Interviewer: This site mixes greasy side chains, charged helices and a loop with exposed backbone, so a binder must cover nonpolar surface without stranding polar groups. The target is 5-carboxymethyl-2-oxo-hex-3-ene-1,7-dioate decarboxylase from Eubacteriales, possibly one domain of it.

The target sequence: MKEESFEISMLIKEIYSDTMAVVSKSLKGSGLTNQQIMVIKLIAHNKKVNISQLCNEMSLAKGTVSGIVSRMEKAGYVKKIKDEHDNRNTYVTFSDKGIEFAKEFRKEINSSFDKVFENFTYDEIKEIKNSLIKLRDGIKETK

The starting antibody Fv: VH: EVTLKESGPALVKPTQTLTLTCTFSGFSFSTSIAAVGWIRQPPGKALEWLANILSKGATSYNPSLKNRLTISKDTSKNQVVLTMTNMDPVDTATYYCARIENGALAVWGQGTMVTVSS VL: DIQMTQSPSSLSASVGDRVTITCLASEDINNELAWYQQKPGKAPKLLIYAASTLESGVPSRFSGSGSGTDYTLTISSLQPEDFATYYCQQPDFFTYTFGGGTKVEIK

Computed backbone of the complex, before any changes:
């Protein structure tokens, strides 16, 4: 039987939940809300995003997302780019100020994970990383 | 335990610049991401947010007052400083600093009363 | 800017009453809302954040509810120490807005 397969699936869910808690704790003192942090993360991951992607990923109405983005633009952290070929597509990307701000968030998150791993040897961290890469690649091959 | 305390002059003349210092303990701007805000309250009136500063240096200001406000930090002293220019009698208020968590003002200082008069 | 309209501006109530205070946002703020209590001569105290999450040490008779643009603070059974002014606040990307306040007085 594939009892290990089921246990691995449950571990992935648990680890995901626990790492999200570490991220939330590390950014709690930032003064930003979880939704504001999510916008920053989605732009950082994709380099630019359209408003529809933000709405879908955040499960928020277009008016709410547009309001958050407009206020971030007024503060000088993002800018809107309108697609000349499709009036429905407004893209959001970081300004130069926004890029520097997002790097500080990434540094804080990395520092929090460095503390999580401080009791691990370098070899143990390499083994974990290599096993996760192998799992990720194996999942891609099934479809 | 997180605490914050405001200090500065009790009396300011019109047109002068107000400088307020928030000294805090129980957290450090040098070792963590943290945020502090300033809020004021005229006697008998509602709360008014003034400015925020993040330990990494990002700032934001009340748009109606932005040309008059500057917020800065002294990380080594665990202090945040608010400067407000061109004071007027309508700026008479109690001024608070507070630690921000989860988008809320989680811990407040006791406040300092500033009177603006000739 | 997001406008916060708080109602009523004042109310009179007796010990034991159920009290409700309303806060209306000009835009959907998706539960990003805090409530504060302020007694005369004292600094405000955080009661609730994220619309419904009770701050540590706050009595369970306080609760927050609502969604979208409409939010409510409820005191299920008013106590003598609850006579105070209450404020709502939204935290839009470092640009905070308070409601005008609701003064709760002894009837």
């Amino acid at each position: 039987m594939k009892e290990e397969s089921f246990e691995i699936s449950m571990l992935i869910k648990e680890i995901y939940s626990d790492t999200m808690a570490v991220v939330s704790k590390s950014l709690k003192g930032s003064g930003l809300t979880n939704q504001q942090i999510m916008v920053i993360k989605l732009i950082a991951h994709n380099k630019k995003v359209n408003i529809s992607q933000l709405c879908n990923e955040m499960s928020l109405a277009k008016g709410t997302v547009s309001g958050i983005v407009s206020r971030m633009e007024k503060a000088g952290y993002v800018k809107k780019i309108k697609d000349e070929h499709d009036n429905r597509n407004t893209y959001v990307t970081f300004s130069d100020k926004g890029i520097e701000f997002a790097k500080e968030f990434r540094k804080e998150i990395n520092s929090s994970f460095d503390k999580v791993f401080e009791n691990f040897t370098y070899d143990e961290i390499k083994e974990i990383k290599n096993s996760l890469i192998k799992l990720r690649d194996g999942i891609k091959e099934t479809k | 335990e997180v605490t914050l305390k405001e200090s500065g002059p009790a009396l300011v003349k019109p047109t002068q610049t107000l400088t307020l210092t928030c000294t805090f303990s129980g957290f450090s701007f040098s070792t963590s991401i943290a945020a502090v805000g300033w809020i004021r309250q005229p006697p008998g009136k509602a709360l008014e947010w003034l400015a925020n500063i993040l330990s990494k240096g990002a700032t934001s200001y009340n748009p109606s007052l932005k040309n008059r406000l500057t917020i800065s930090k002294d990380t080594s002293k665990n202090q945040v400083v608010l400067t407000m220019t061109n004071m007027d009698p309508v700026d008479t208020a109690t001024y608070y600093c507070a630690r921000i968590e989860n988008g809320a003002l989680a811990v407040w200082g006791q406040g300092t009363m500033v009177t603006v008069s000739s | 800017d997001i406008q916060m309209t708080q109602s009523p501006s004042s109310l009179s109530a007796s010990v034991g009453d159920r009290v409700t205070i309303t806060c209306l946002a000009s835009e959907d703020i998706n539960n990003e809302l805090a409530w504060y209590q302020q007694k005369p001569g004292k600094a405000p105290k955080l009661l609730i954040y994220a619309a419904s999450t009770l701050e540590s040490g706050v009595p369970s008779r306080f609760s927050g509810s609502g969604s979208g643009t409409d939010y409510t603070l409820t005191i299920s059974s008013l106590q003598p120490e609850d006579f105070a002014t209450y404020y709502c606040q939204q935290p839009d990307f470092f640009t905070y807005t308070f409601g005008g306040g609701t003064k709760v007085e002894i009837k």

How do they meet?

Designer: Every structure and binding change here is a computational prediction, not an observation. HC and LC mark the antibody's heavy and light chains, each numbered sequentially. HC Ile33 and Leu54 cover target Phe105 and Phe101, HC backbone bonds to target Lys28 and Gly29, and LC Glu27 and Asp92 pair with target Arg71.

Interviewer: What does HC G103Q/LC P91N do?

Designer: HC Gly103 grazes the target loop, while LC Pro91 rests on target Thr33 and bonds through its backbone to Gln36. Computed binding holds steady, so the start stays. HC Gln103 bonds to target Leu32's backbone, but LC Asn91 gives up proline's contacts, which may cancel the gain.

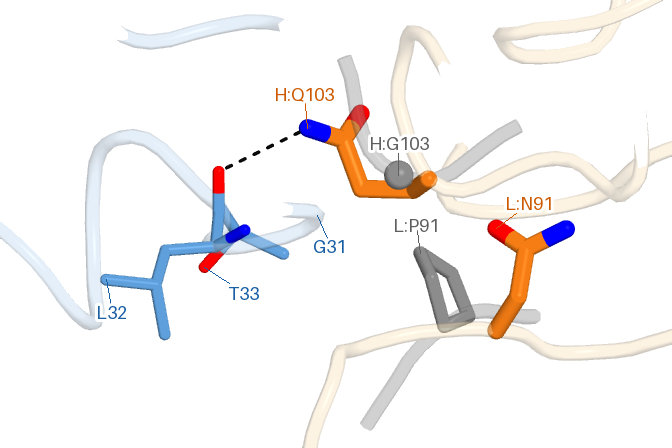
HC G103Q/LC P91N beside target Gly31, Leu32 and Thr33, with old side chains gray, new ones orange and target residues blue. The close-ups each come from a single predicted structure, whose polar contacts are dashed; a bond that most other predictions lack is treated as absent in the text.

Interviewer: And HC A58V/N102E?

Designer: HC Ala58 touches target Phe101, and HC Asn102 makes a backbone hydrogen bond with target Lys28. The pair is expected to make little difference. HC Val58 also reaches target Tyr77, and HC Glu102 keeps the backbone bond, which probably needs no particular side chain.

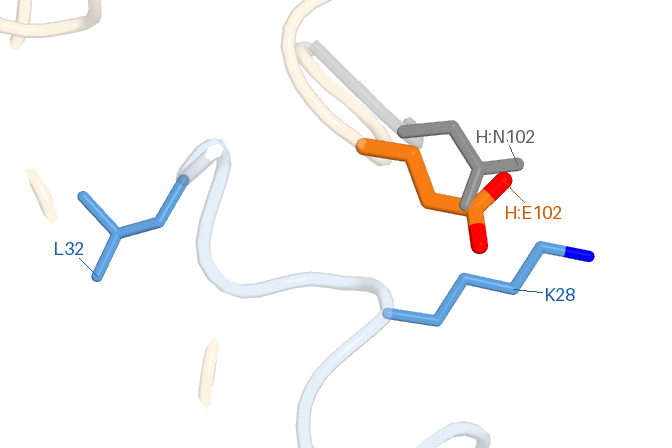
HC N102E near target Lys28 and Leu32.

Interviewer: What about LC E32P, in CDR-L1?

Designer: The glutamate lies against target Thr33 and Gln35. Computed binding hardly moves. Proline only brushes Thr33, while HC Lys56 gains a salt bridge to target Glu104, possibly compensating.

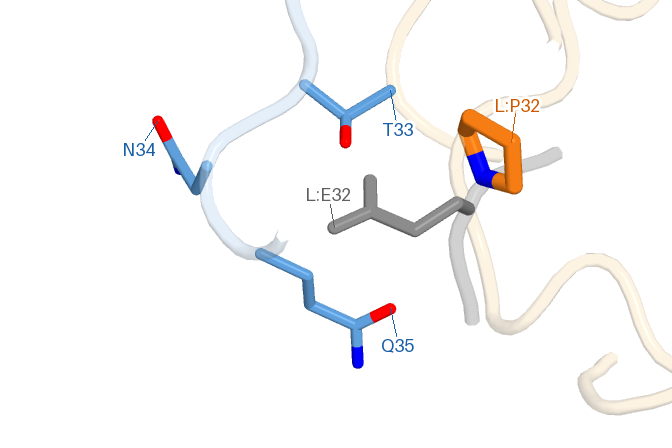
LC E32P beside target Thr33, Asn34 and Gln35.

Interviewer: How does HC I33F/LC N30D fare?

Designer: HC Ile33 contacts target Ser30, Phe105 and Glu108, and LC Asn30 hydrogen-bonds to target Gln35. The variant is predicted to match the start. The ring meets the same partners and aspartate keeps the bond, so both seem to do the old jobs.

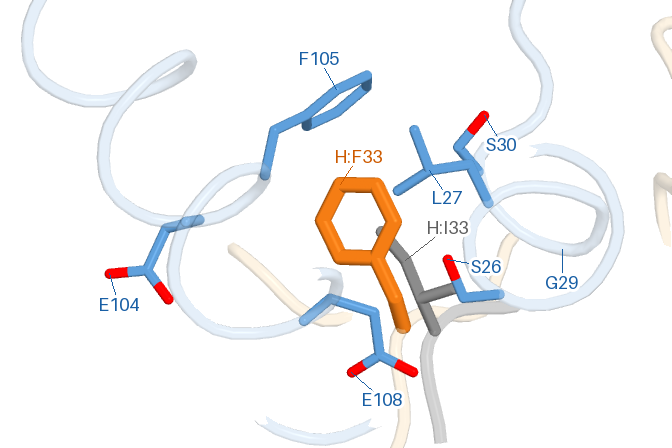
HC I33F among target Ser30, Phe105 and Glu108.

Interviewer: And HC I100Y/E101A, in CDR-H3?

Designer: HC Ile100 sits on target Gly31, and HC Glu101 just reaches target Lys28. Computed binding is essentially unchanged. So are the contacts, suggesting that the larger ring finds nothing more to cover.

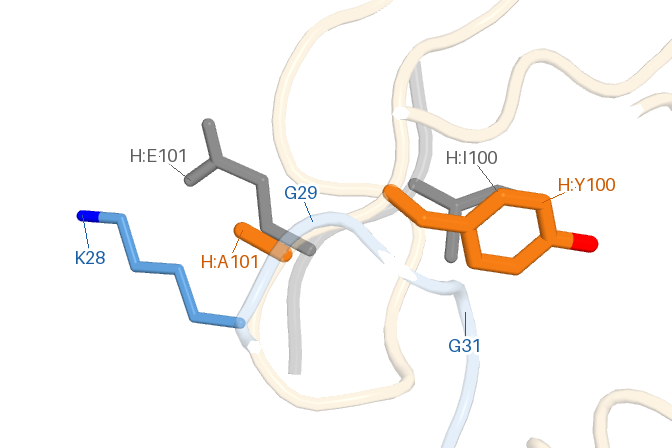
HC I100Y/E101A near target Lys28, Gly29 and Gly31.

Interviewer: What happens with LC D28T/F93W?

Designer: LC Asp28 bonds to target Thr64, and LC Phe93 nestles among target Leu32, Gln36, Met72, Ala75 and Tyr77. This is expected neither to help nor to hurt. Threonine loses the bond, and tryptophan trades Ala75 and Tyr77 for target Ile40. With a new backbone bond from HC Gly103 to target Gly31, the changes may balance.

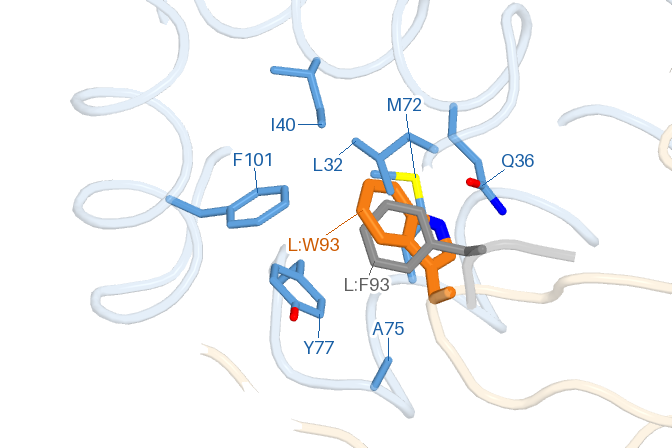
LC F93W among target Leu32, Ile40, Met72 and Tyr77.

Interviewer: And HC K56F, in CDR-H2?

Designer: The lysine hovers near target Glu104 and Glu108, scarcely engaging them. Computed binding goes up, making this the best design so far. Phenylalanine lies against target Phe101, Glu104 and Phe105. Plausibly this partly aromatic helix face suits a ring better than a poorly paired charge.

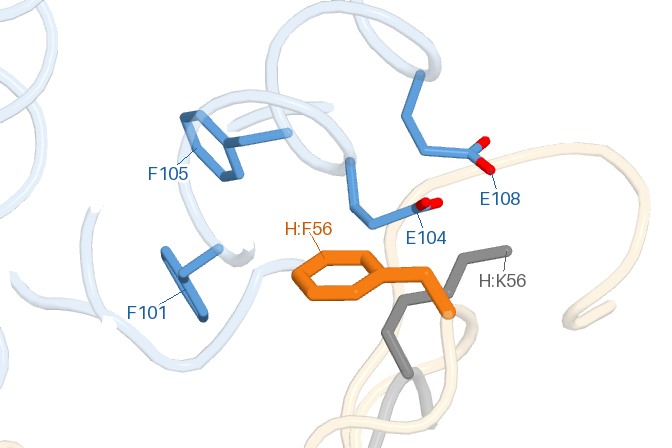
HC K56F beside target Phe101, Glu104, Phe105 and Glu108.

Interviewer: With that carried forward, what does HC I100T/LC E32Q do?

Designer: HC Ile100 touches target Gly31, and LC Glu32 now hydrogen-bonds to target Thr33. Computed binding stays level, and neither mutation is kept. Threonine skims the loop, and glutamine touches Thr33 without the bond. New bonds from LC Asp28 and Asn30 may offset those losses.

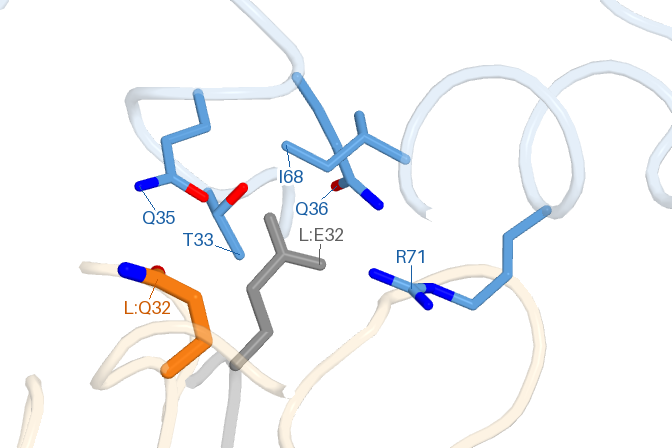
LC E32Q near target Thr33, Gln35 and Gln36.

Interviewer: What about HC S60F/LC F94Y?

Designer: HC Ser60 has no stable partner, while LC Phe94 touches target Ala75 and Tyr77. The pair is expected to help, and both join the best design so far. HC Phe60 takes over Tyr77, LC Tyr94 stays on Ala75, and LC hydrogen bonds to target Gln35 and Gln36 appear. Extra aromatic packing may contribute, but neither mutation appears alone.

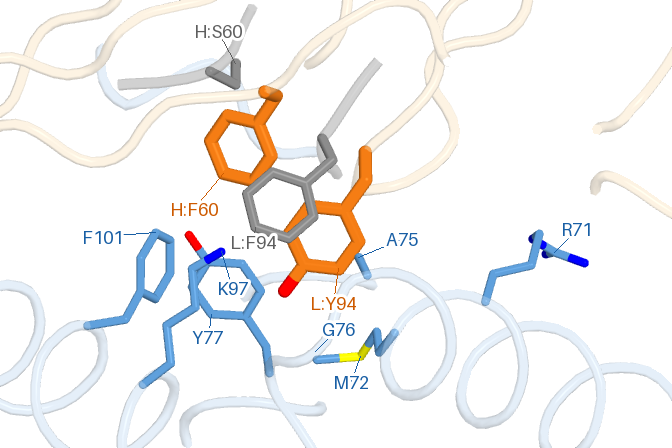
HC S60F/LC F94Y around target Ala75, Tyr77 and Phe101.

Interviewer: And HC N102Q/LC Y94F?

Designer: HC Asn102 holds target Lys28's backbone, and LC Tyr94 meets target Ala75. Predicted binding is about the same, so nothing is adopted. Glutamine keeps the backbone bond and phenylalanine regains target Tyr77, suggesting the tyrosine hydroxyl is dispensable here.

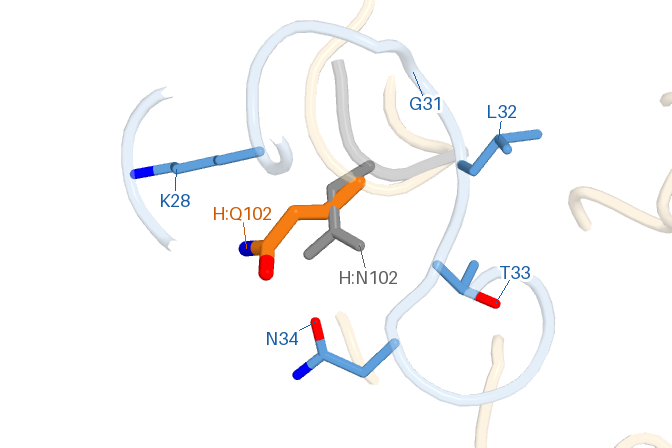
HC N102Q near target Lys28, Gly31 and Leu32.

Interviewer: How does LC E32I compare?

Designer: Here the glutamate bonds to target Thr33 and lies against both it and Gln35. Computed binding goes down, so glutamate stays. Isoleucine still touches Thr33 but cannot hydrogen-bond through its side chain, and LC Asn30 and Pro91 lose contacts too. Proline and glutamine are tolerated without that bond in earlier designs, so the cost may come from branched, nonpolar bulk disturbing its neighbours.

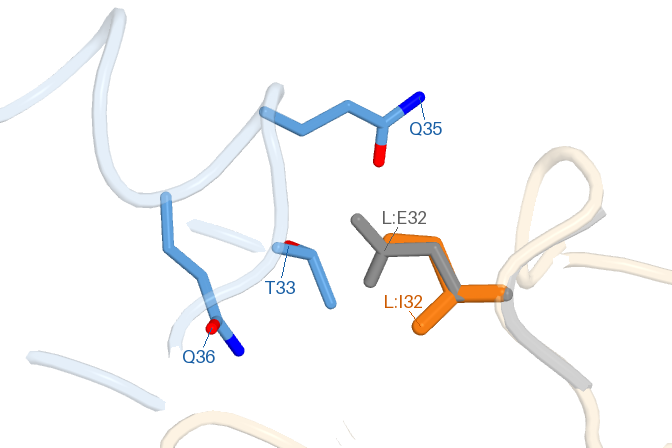
LC E32I beside target Thr33, Gln35 and Gln36.

Interviewer: What of HC N102Q/LC E32D?

Designer: The old residues bond to target Lys28 and Thr33, respectively. No real change in binding is expected, and the pair is left behind. Both bonds survive, and LC Asp32 adds one to target Gln35, so a shorter acid apparently serves this polar patch too.

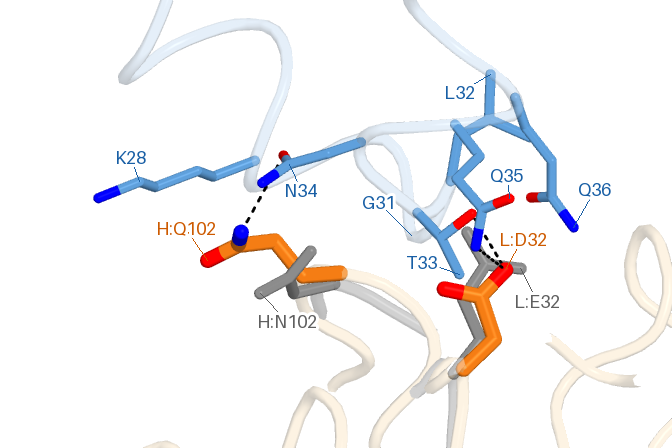
HC N102Q/LC E32D near target Lys28, Thr33 and Gln35.

Interviewer: And HC F56G?

Designer: That ring covers target Phe101, Glu104 and Phe105. Without it, computed binding is nevertheless about equal, and phenylalanine is retained. The HC Gly56 backbone and HC Ser55 both bond to Glu104, perhaps replacing the lost packing. The earlier gain may therefore owe something to removing lysine.

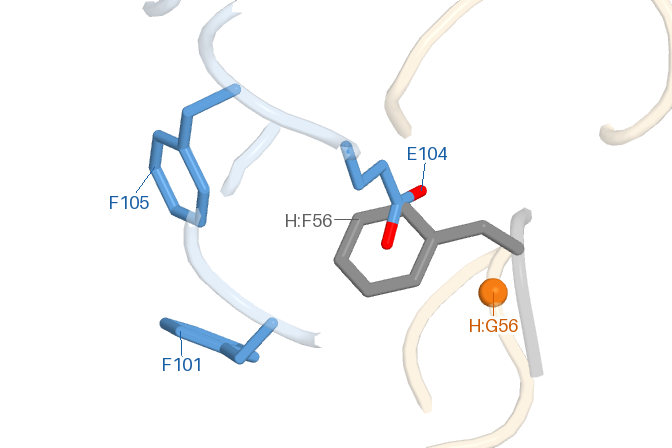
HC F56G beside target Phe101, Glu104 and Phe105.

Interviewer: What does HC I100P/LC N30G do?

Designer: HC Ile100 rests on target Gly31. LC Asn30 bonds to target Gln35 through both side chain and backbone, and touches target Thr64. Computed binding goes up sharply, giving a new best design so far. Proline only skims the loop, glycine keeps the backbone bond, and LC Asp92 gains a backbone bond to target Gln36. The contacts don't explain so large a gain. Altered loop shapes might, though the credit can't be divided between the mutations.

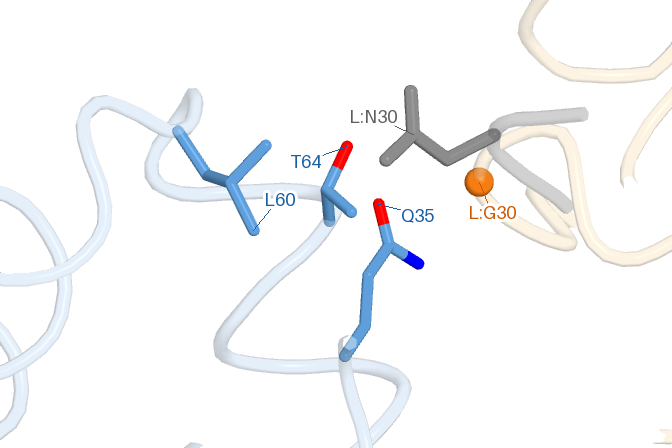
LC N30G near target Gln35, Leu60 and Thr64.

Interviewer: And HC A34S/A35Y, in CDR-H1?

Designer: HC Ala34 brushes target Gly29, while HC Ala35 bonds to it backbone to backbone. This is expected to hurt badly, so both alanines stay. Serine still brushes Gly29, but tyrosine loses the bond and lies on target Gly31, whose backbone bond with HC Gly103 also disappears. The bulky ring probably pushes the backbones apart, although serine's share isn't isolated.

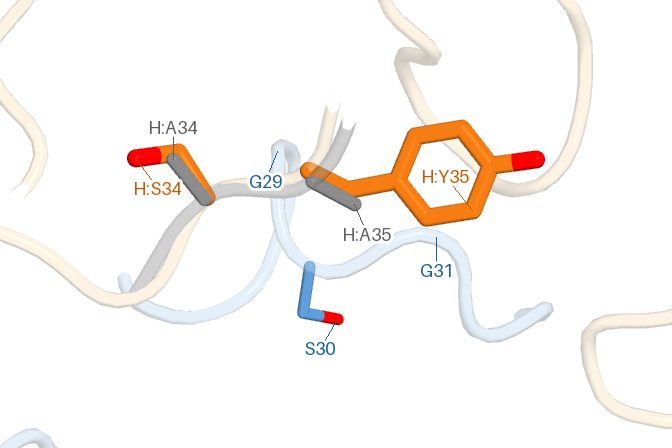
HC A34S/A35Y beside target Gly29, Ser30 and Gly31.

Interviewer: Which design comes out best overall?

Designer: The one carrying HC K56F/S60F/I100P and LC N30G/F94Y. Its computed binding is far above the start's, and its interface is modelled with confidence.

Its sequence: VH: EVTLKESGPALVKPTQTLTLTCTFSGFSFSTSIAAVGWIRQPPGKALEWLANILSFGATFYNPSLKNRLTISKDTSKNQVVLTMTNMDPVDTATYYCARPENGALAVWGQGTMVTVSS VL: DIQMTQSPSSLSASVGDRVTITCLASEDIGNELAWYQQKPGKAPKLLIYAASTLESGVPSRFSGSGSGTDYTLTISSLQPEDFATYYCQQPDFYTYTFGGGTKVEIK

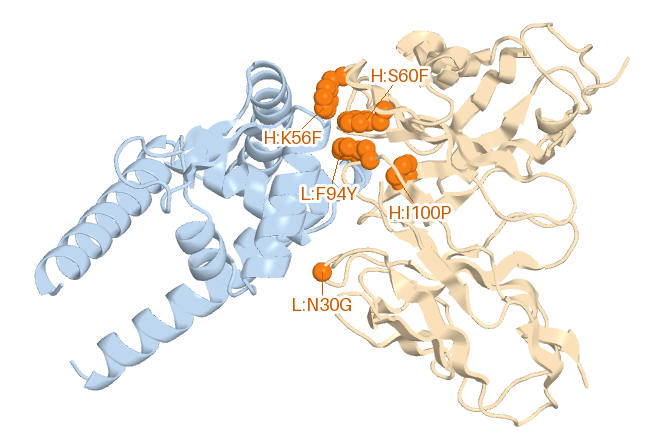
The whole final complex, with the target pale blue, the binder pale orange and side chains that differ from the start as orange spheres.

Interviewer: So what does this target want from a binder?

Designer: The predictions favor close backbone pairing, from HC Ala35 to target Gly29 and from HC Gly103 to target Gly31. Around that they favor nonpolar cover: HC Ile33, Leu54 and Phe56 over target Phe101 and Phe105, HC Phe60 on target Tyr77, and aromatics at LC 93 and 94 by target Leu32. Glycine also serves at HC 56.

On the polar side, the favored design pairs LC Glu27 with target Arg71 and LC Asp1 with target Lys74, though no variant probes those bridges. Either acid at LC 32 suits target Thr33 and Gln35. HC Pro100 and LC Gly30 are favored together, despite touching little. The predictions argue against isoleucine at LC 32 and, most strongly, against added bulk at HC 34 and 35, where the backbones meet.